Q: The target is an alpha/beta hydrolase from an unclassified Psychrobacter; the sequence may be a single domain of it.
Target sequence: MSLCWAIYGRVRGSTYRAQTPELLLSLTLLETSADPEDPKNIPQYRKLVKAIRWLGMKRVSNKVMPIMFGSTFLADKLRKSDRKQWLTMLQSNRKGGVVKATMGVIERTGTYEQLGEITTPTLIVVGDEDAATPYAKSERMHFAIAGSKLAIIKGAGHTSTVEEPDQVNQVLRQFLESCA
Starting binder sequence: MSLEEKKQRAVEIARQFLKENAVDPDITQSDIESDGVYATDREIGNKVVVVADFHGEAENLLVDVETGEADVEI

Backbone model:
Amino acid sequence: MSLCWAIYGRVRGSTYRAQTPELLLSLTLLETSADPEDPKNIPQYRKLVKAIRWLGMKRVSNKVMPIMFGSTFLADKLRKSDRKQWLTMLQSNRKGGVVKATMGVIERTGTYEQLGEITTPTLIVVGDEDAATPYAKSERMHFAIAGSKLAIIKGAGHTSTVEEPDQVNQVLRQFLESCA
Amino acid sequence: MSLEEKKQRAVEIARQFLKENAVDPDITQSDIESDGVYATDREIGNKVVVVADFHGEAENLLVDVETGEADVEI
Repeated sequence: MSLCWAIYGRVRGSTYRAQTPELLLSLTLLETSADPEDPKNIPQYRKLVKAIRWLGMKRVSNKVMPIMFGSTFLADKLRKSDRKQWLTMLQSNRKGGVVKATMGVIERTGTYEQLGEITTPTLIVVGDEDAATPYAKSERMHFAIAGSKLAIIKGAGHTSTVEEPDQVNQVLRQFLESCA
Repeated sequence: MSLEEKKQRAVEIARQFLKENAVDPDITQSDIESDGVYATDREIGNKVVVVADFHGEAENLLVDVETGEADVEI
């Protein structure tokens, strides 16, 4: 008997695994990476944090949208209201969540060397338009996690559950059924 | 328009942009009017690069002198 577990968003390294390894019956890695952020991107992320501090999210949110979403979602005329809802949420400035998430990217240490310890059934999901954690990052995790499955979500960037929910639900459903 | 005239207009546009958009309480109106806001000789396309340097931290602003628009360079 397995308890299937899905983790949405980035995998936080050793702290999560150290606390609950015996409770995991399945693992889903969505739009994430086991590597430290590419050093070439760090200056841009630091500039983004400073720009948010100086100018607020209302002015800077248009710089965040292409990090979160792929070009298919951003250009789709039928999803204009969805984009407006997300832009408004980013512009709220209520909690500084974008700053905290960006600092997490800047400060992330790698967990790649620990992936070989994973024996749990694992699904890796990546959008084919993901610029924040491109396909190569998911491919590296797939190589390191024995028996893992890799699913590519067409037309999705870094937020595939919003951009292509039917594709993600289908892949996740198939994976979870295989764990039963 | 000469390069010097373009740079002077770019600084004026950058200062107005900062007056309208800066939300950091540590950036004062005196900072915005200071010589910490200055145009460089650098251009990207038709936009002049203006530096805003306050309290040892700096950002670049891309200023389009023809449209009057400015935005931060990230």
Every structure and every change in binding discussed here is a computer model's prediction; none of it has been measured.
The first mutant is made on the starting binder, which is the current lead. Its change is Glu59→Asp, in the binder's third strand. Glu59 lies against the target's Lys50 and Trp54, and its side chain hydrogen-bonds to the backbone of the target's Ala51. I was wondering whether you might tell me if this change is predicted to make a weaker binder.

A: Yes, a much weaker binder is predicted, so the current lead keeps Glu59. The model no longer places the binder with confidence, so there are no new contacts to read. Aspartate keeps the negative charge but is one carbon shorter, so a likely reason is that it can't reach what glutamate reached.

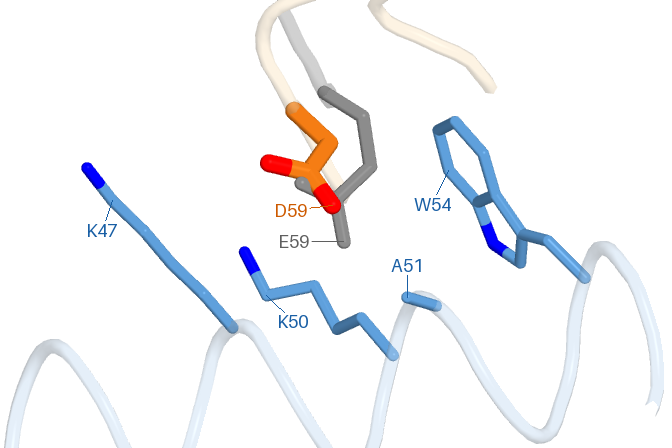
Glu59→Asp in the binder, with the old side chain in gray, the new one in orange and the target's Lys47, Lys50, Ala51 and Trp54 in blue. Dashes in these pictures mark polar contacts in a single prediction; some don't hold up in repeat predictions, and the text doesn't count them.

Q: The next mutant has Glu57→Lys, also in the third strand. Glu57 forms a salt bridge with the target's Arg53. Does this change do anything to predicted binding at all?

A: Yes, it is predicted to weaken it greatly, and the current lead stays as it was. Once more the model finds no placement it trusts. The change swaps a negative charge for a positive one opposite Arg53, with the target's Lys50 also close by, so repulsion between like charges is the probable cause.

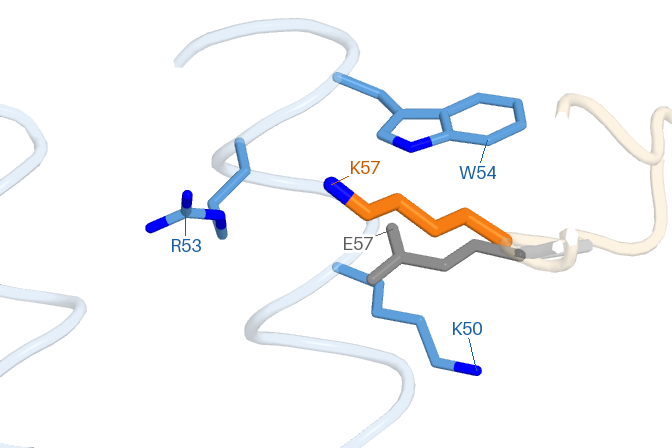
Glu57→Lys in the binder, with the target's Lys50, Arg53 and Trp54.

Q: Now Ala22→Leu, in the loop after the binder's first helix. Ala22 only grazes the target's Trp54 and Leu55. Statement: this change would impair predicted recognition of the target. True?

A: Not true; recognition is predicted to stay about the same, and the current lead keeps Ala22. Leu22 does settle against the target's Trp54, as an apolar side chain might beside an aromatic ring. The extra contact simply brings no predicted gain.

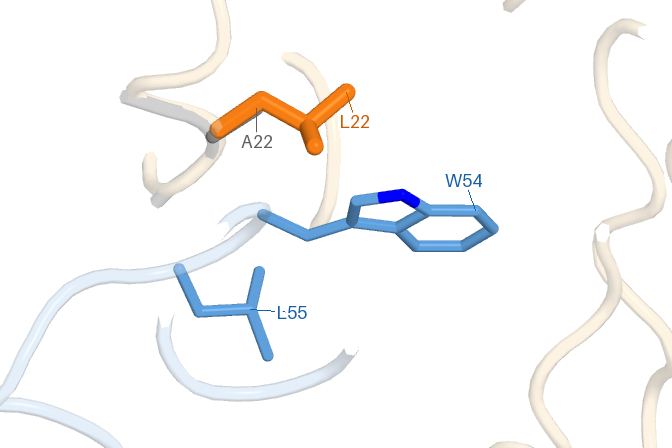
Ala22→Leu in the binder, with the target's Trp54 and Leu55.

Q: Next is Phe17→Gln, in the first helix. Phe17 rests on the target's Leu55 and Arg59. How would you describe the predicted impact on binding?

A: Negative, most likely, so Phe17 stays in the current lead. Gln17 merely brushes the target's Trp54 and Leu55. Nearby, Leu18 now lies on Trp54 and Asn21 on Leu55, while Ala22 takes up a backbone-to-backbone hydrogen bond with Trp54. In exchange, Val23 and Asp24 lose theirs, and Val23 also leaves Leu55. A polar side chain is probably a poor substitute for a large aromatic one against Leu55.

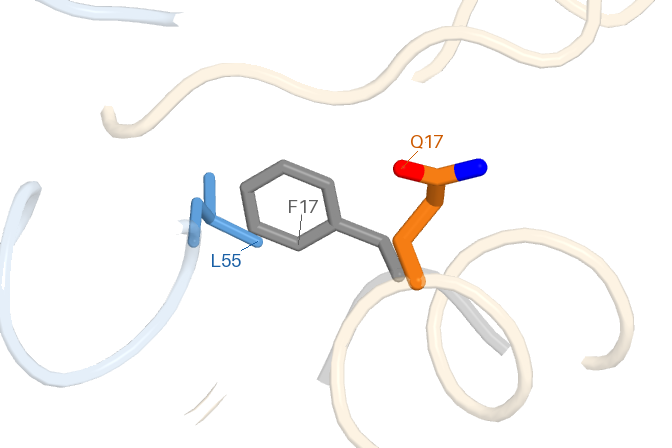
Phe17→Gln, with the old binder laid onto the new pose and the target's Leu55 shown.

Q: One position along the same helix, the mutant carries Leu18→Asp. Leu18 has only slight contact with the target's Leu55. Is this binder predicted to be weaker?

A: Yes, far weaker, and the current lead keeps Leu18. The model offers no reliable pose for the mutant. Putting a charge near an apolar leucine is unfavorable, but Leu18 touches so little of the target that the contacts don't explain so large a loss.

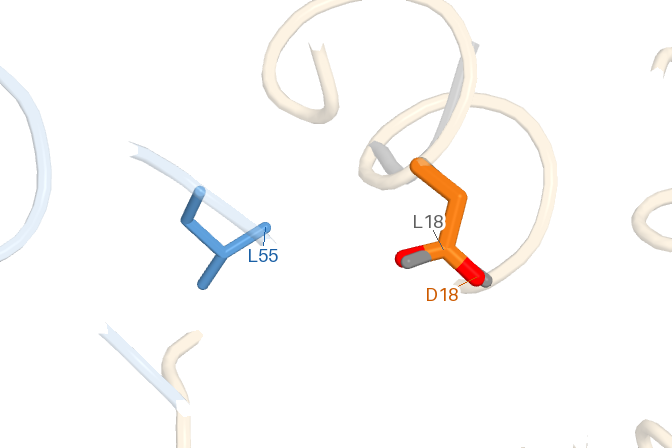
Leu18→Asp, with the variant laid onto the earlier design's pose and the target's Leu55 shown.

Q: What about Asp71→Ala, in the fourth strand? Asp71 makes a salt bridge with the target's Lys63. Does the change affect predicted binding?

A: Yes, it is predicted to weaken it severely, so the current lead retains Asp71. The mutant's position on the target can't be modelled with confidence. Alanine has no charge to offer Lys63, and the loss of that ion pair is the likely reason.

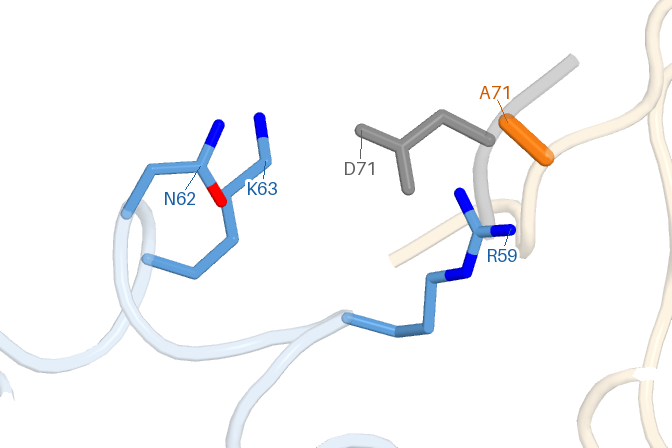
Asp71→Ala in the binder, with the target's Arg59, Asn62 and Lys63.

Q: Back to the loop, with Ala22→Ile. The current lead still has Ala22, skimming the target's Trp54 and Leu55. True or false: this change would impair predicted recognition?

A: False; recognition is predicted to improve, and Ile22 joins the current lead. Ile22 sits against the target's Trp54, while the binder's Ala52 gives up its own contact there. Leu22 reached the same tryptophan without a predicted benefit, so the contacts don't say why isoleucine does better.

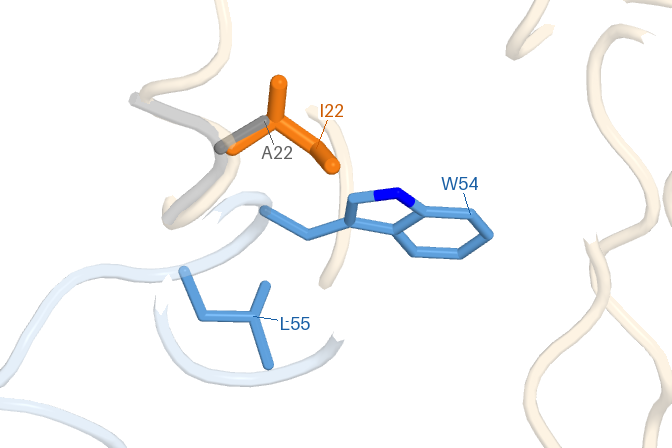
Ala22→Ile in the binder, with the target's Trp54 and Leu55.

Q: On the lead with Ile22, the next mutant has Ala58→Glu, in the third strand. Ala58 uses its backbone to hydrogen-bond to the target's Lys50. How would you describe the predicted impact?

A: Negligible, most likely, and the current lead keeps Ala58. The backbone hydrogen bond to Lys50 survives, and the neighboring Glu59 adds contact with the target's Lys47. The new side chain makes no listed contact of its own, which fits a neutral prediction.

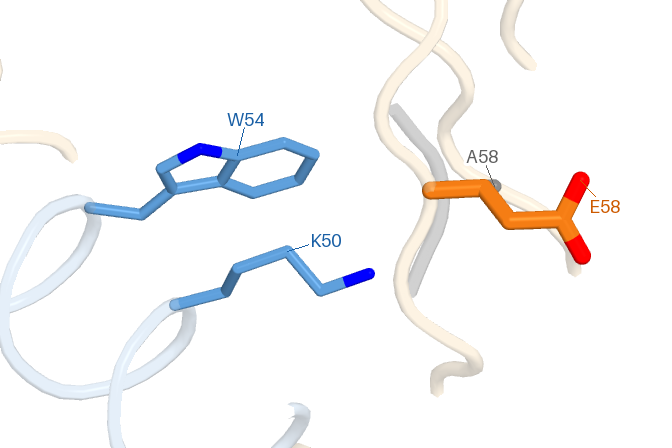
Ala58→Glu in the binder, with the target's Lys50 and Trp54.

Q: Now Val23→Asp, in the loop. Val23 shares a backbone-to-backbone hydrogen bond with the target's Trp54 and leans on Leu55. Is a weaker binder predicted?

A: Not weaker, just about equivalent, so the current lead keeps Val23. Asp23 holds both of those contacts and adds Gly56, a salt bridge with the target's Lys95 and a backbone hydrogen bond to that same lysine. Ala52 returns to Trp54, but Asp24 loses its backbone hydrogen bond there. That loss may offset some of the gain.

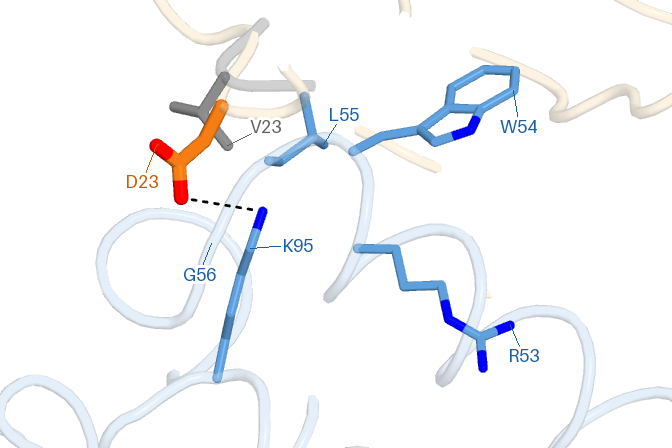
Val23→Asp in the binder, with the target's Arg53, Trp54, Leu55, Gly56 and Lys95.

Q: The next change is Asn60→Tyr, at the end of the run of third-strand positions tried so far. Asn60 makes only marginal contact with the target's Lys47. Does it do anything to predicted binding?

A: Yes, it is predicted to weaken it, and Asn60 stays in the current lead. Tyr60 has the same marginal contact with Lys47. The larger aromatic side chain gains nothing visible, and the contacts don't explain the loss.

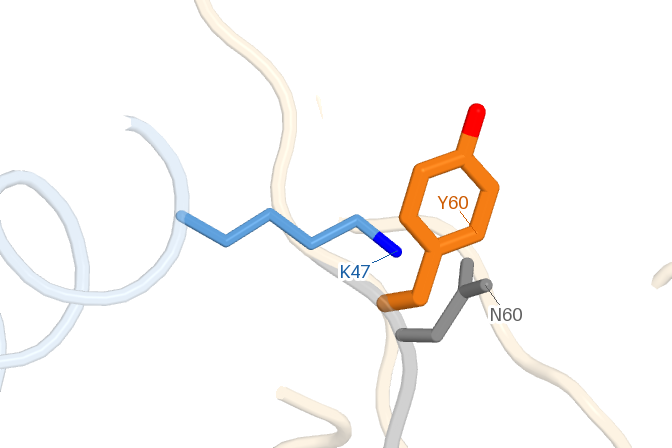
Asn60→Tyr in the binder, with the target's Lys47.

Q: Position 58 again, this time with Ala58→Leu. In the current lead, Ala58 still offers its backbone hydrogen bond to the target's Lys50. Statement: predicted recognition would suffer. True?

A: Not true; recognition is predicted to hold steady, and the current lead keeps Ala58. The backbone bond to Lys50 remains, and Ala52 regains contact with the target's Trp54. Leucine's side chain adds no listed contact, so here an apolar residue does no more than the charged one did.

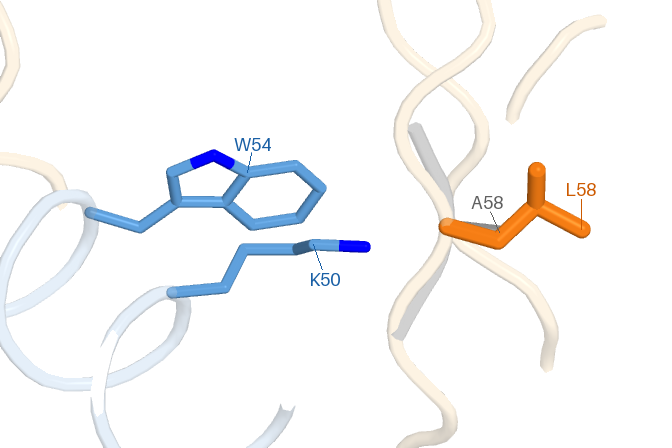
Ala58→Leu in the binder, with the target's Lys50 and Trp54.

Q: Next, Glu59→Met. Glu59 still lies on the target's Lys50 and Trp54, with its side chain hydrogen-bonded to the backbone of Ala51. How would you describe the predicted impact?

A: Positive, most likely, so Met59 joins Ile22 in the current lead. Met59 gives up the hydrogen bond and instead covers the target's Ala51, Trp54 and Leu55. Asn21 gains a hydrogen bond to Arg59, while Glu57 loses contact with Lys50. Methionine is long and apolar, which probably suits this greasy patch; the shorter, charged aspartate tried here offered neither quality.

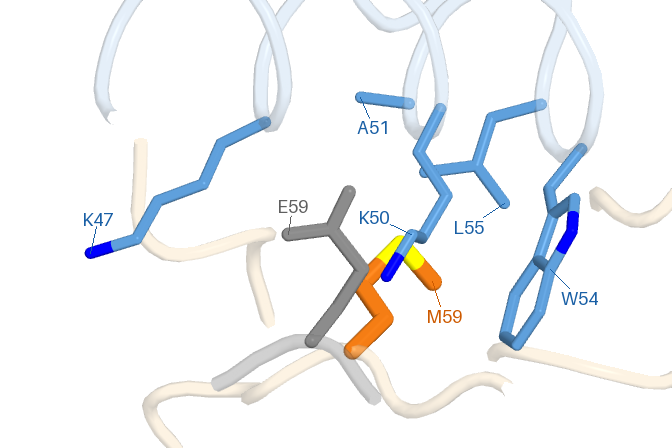
Glu59→Met in the binder, with the target's Lys47, Lys50, Ala51, Trp54 and Leu55.

Q: Ala58→Glu comes back, now beside Met59. Ala58 keeps its backbone hydrogen bond to the target's Lys50. Is this mutant predicted to bind more weakly than the current lead?

A: No, about equally well, and Ala58 stays. The backbone bond to Lys50 is unchanged and no other contact shifts. The side chain at 58 seems to matter little, since the bond to the target comes from the backbone.

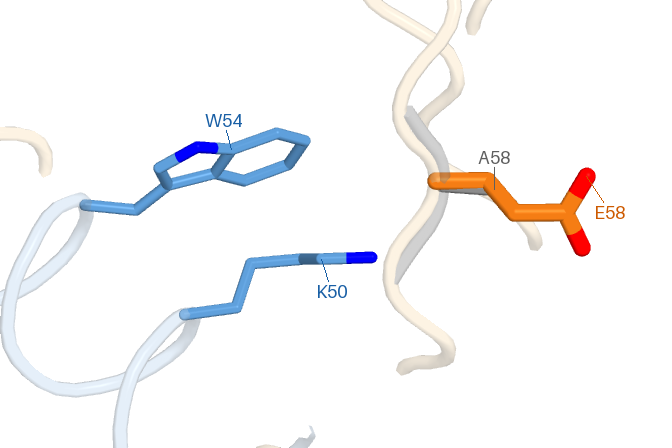
Ala58→Glu in the binder, with the target's Lys50 and Trp54.

Q: Val23→Asp also returns on the lead with Ile22 and Met59. Val23 has its backbone-to-backbone hydrogen bond with the target's Trp54 and its contact with Leu55. Does the change alter predicted binding this time?

A: Yes, it is predicted to strengthen it, and Asp23 enters the current lead. As before, it keeps the Trp54 and Leu55 contacts, reaches Gly56, and makes both a salt bridge and a backbone hydrogen bond to Lys95. Elsewhere, Asn21 trades its hydrogen bond to Arg59 for looser contact, Ala70 gains a backbone hydrogen bond to Arg59, Ile22 leaves Trp54, and Asp24 loses its backbone bond. An acid facing a lysine is sensible chemistry, but the same pairing was neutral beside Glu59, so the benefit appears to depend on Met59.

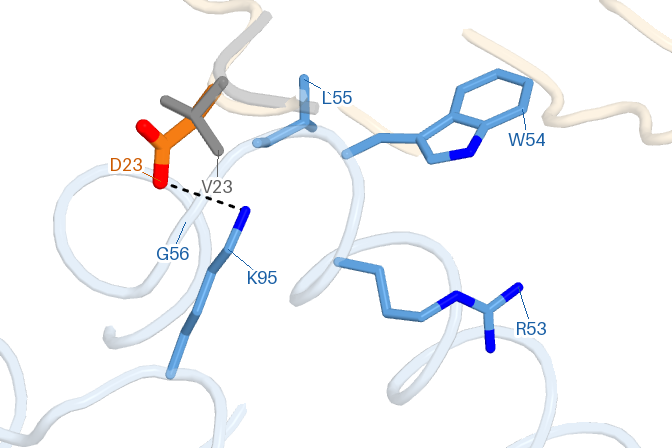
Val23→Asp in the binder, with the target's Arg53, Trp54, Leu55, Gly56 and Lys95.

Q: Now Ile74→Glu, at the binder's C-terminal end. Ile74 nestles against the target's Leu48 and Lys63. True or false: predicted recognition would be impaired?

A: True, it is predicted to be impaired, so Ile74 stays. Glu74 has only faint contact with the target's Lys47 and Lys63. Ile22 returns to Trp54, but Val72 lets go of Leu55. Despite the lysines nearby, a charged side chain is probably a poor replacement for an apolar one beside Leu48.

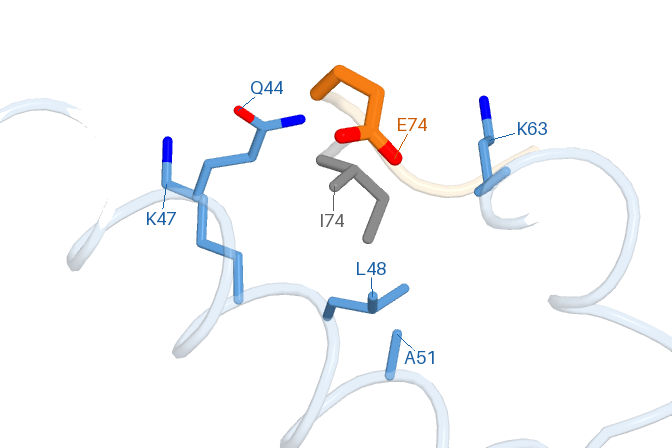
Ile74→Glu in the binder, with the target's Gln44, Lys47, Leu48, Ala51 and Lys63.

Q: At position 57, the next mutant has Glu57→Gln. Glu57 is in its salt bridge with the target's Arg53. What is the predicted impact on binding?

A: Negligible, most likely, and the current lead keeps Glu57. Gln57 loses the salt bridge but hydrogen-bonds to the target's Lys50 and lies along Lys50 and Trp54. These new contacts may make up for the lost ion pair. A neutral polar residue is tolerated here, then, whereas lysine was not.

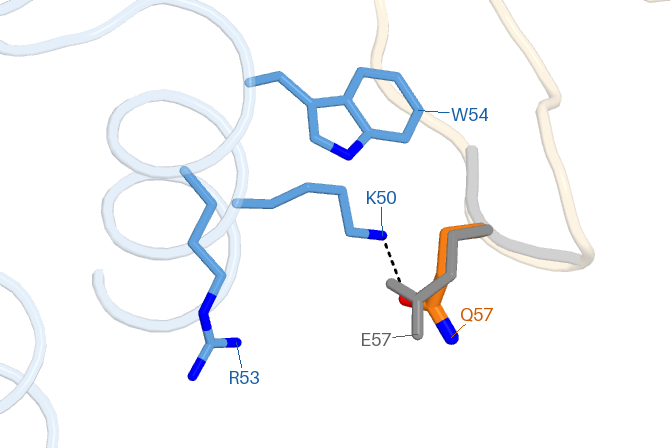
Glu57→Gln in the binder, with the target's Lys50, Arg53 and Trp54.

Q: And Asp24→Asn, in the loop? In the current lead, Asp24 has only light contact with the target's Arg53, Trp54 and Lys95. Is a weaker binder predicted?

A: Not weaker, just about the same, so Asp24 stays. Asn24 forms a side-chain hydrogen bond to the backbone of Arg53 and rests on Trp54. It also gives up a negative charge near two basic residues, which could cancel the gain.

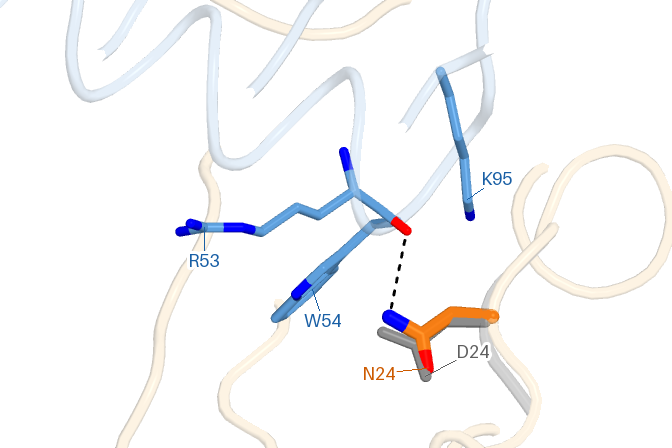
Asp24→Asn in the binder, with the target's Arg53, Trp54 and Lys95.

Q: Which design stands as the best overall, then?

A: The one carrying Ile22, Asp23 and Met59, predicted to bind far more strongly than the starting binder.
Final binder sequence: MSLEEKKQRAVEIARQFLKENIDDPDITQSDIESDGVYATDREIGNKVVVVADFHGEAMNLLVDVETGEADVEI

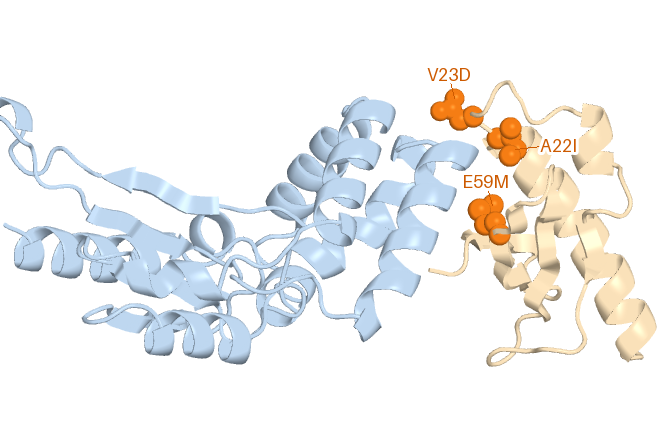
The whole final complex, with the target in pale blue, the binder in pale orange and the side chains that differ from the start as orange spheres.

Q: What does this target want from a binder?

A: The predictions favor apolar side chains around the target's Trp54 and Leu55, and acids facing its basic residues.

On the apolar side, Phe17 should stay large and aromatic rather than become glutamine, and Ile74 should stay apolar beside Leu48. Position 59 favors a long, apolar methionine over glutamate, and aspartate is the one to avoid. Position 22 favors isoleucine, though leucine was merely neutral. The binder's Ile27 and Phe54 also sit on Trp54, but neither was varied.

On the charged side, Asp71 pairs with Lys63, and its loss to alanine is predicted to be very costly. Asp23 pairs with Lys95, with a predicted benefit only once Met59 is present. Position 57 accepts glutamate or glutamine facing Arg53, but lysine should be avoided.

Position 58 mainly lends its backbone to Lys50, so alanine, glutamate and leucine all look equivalent. At 24, aspartate and asparagine do too. Aspartate at 18 and tyrosine at 60 are also best avoided, though the contacts don't show why.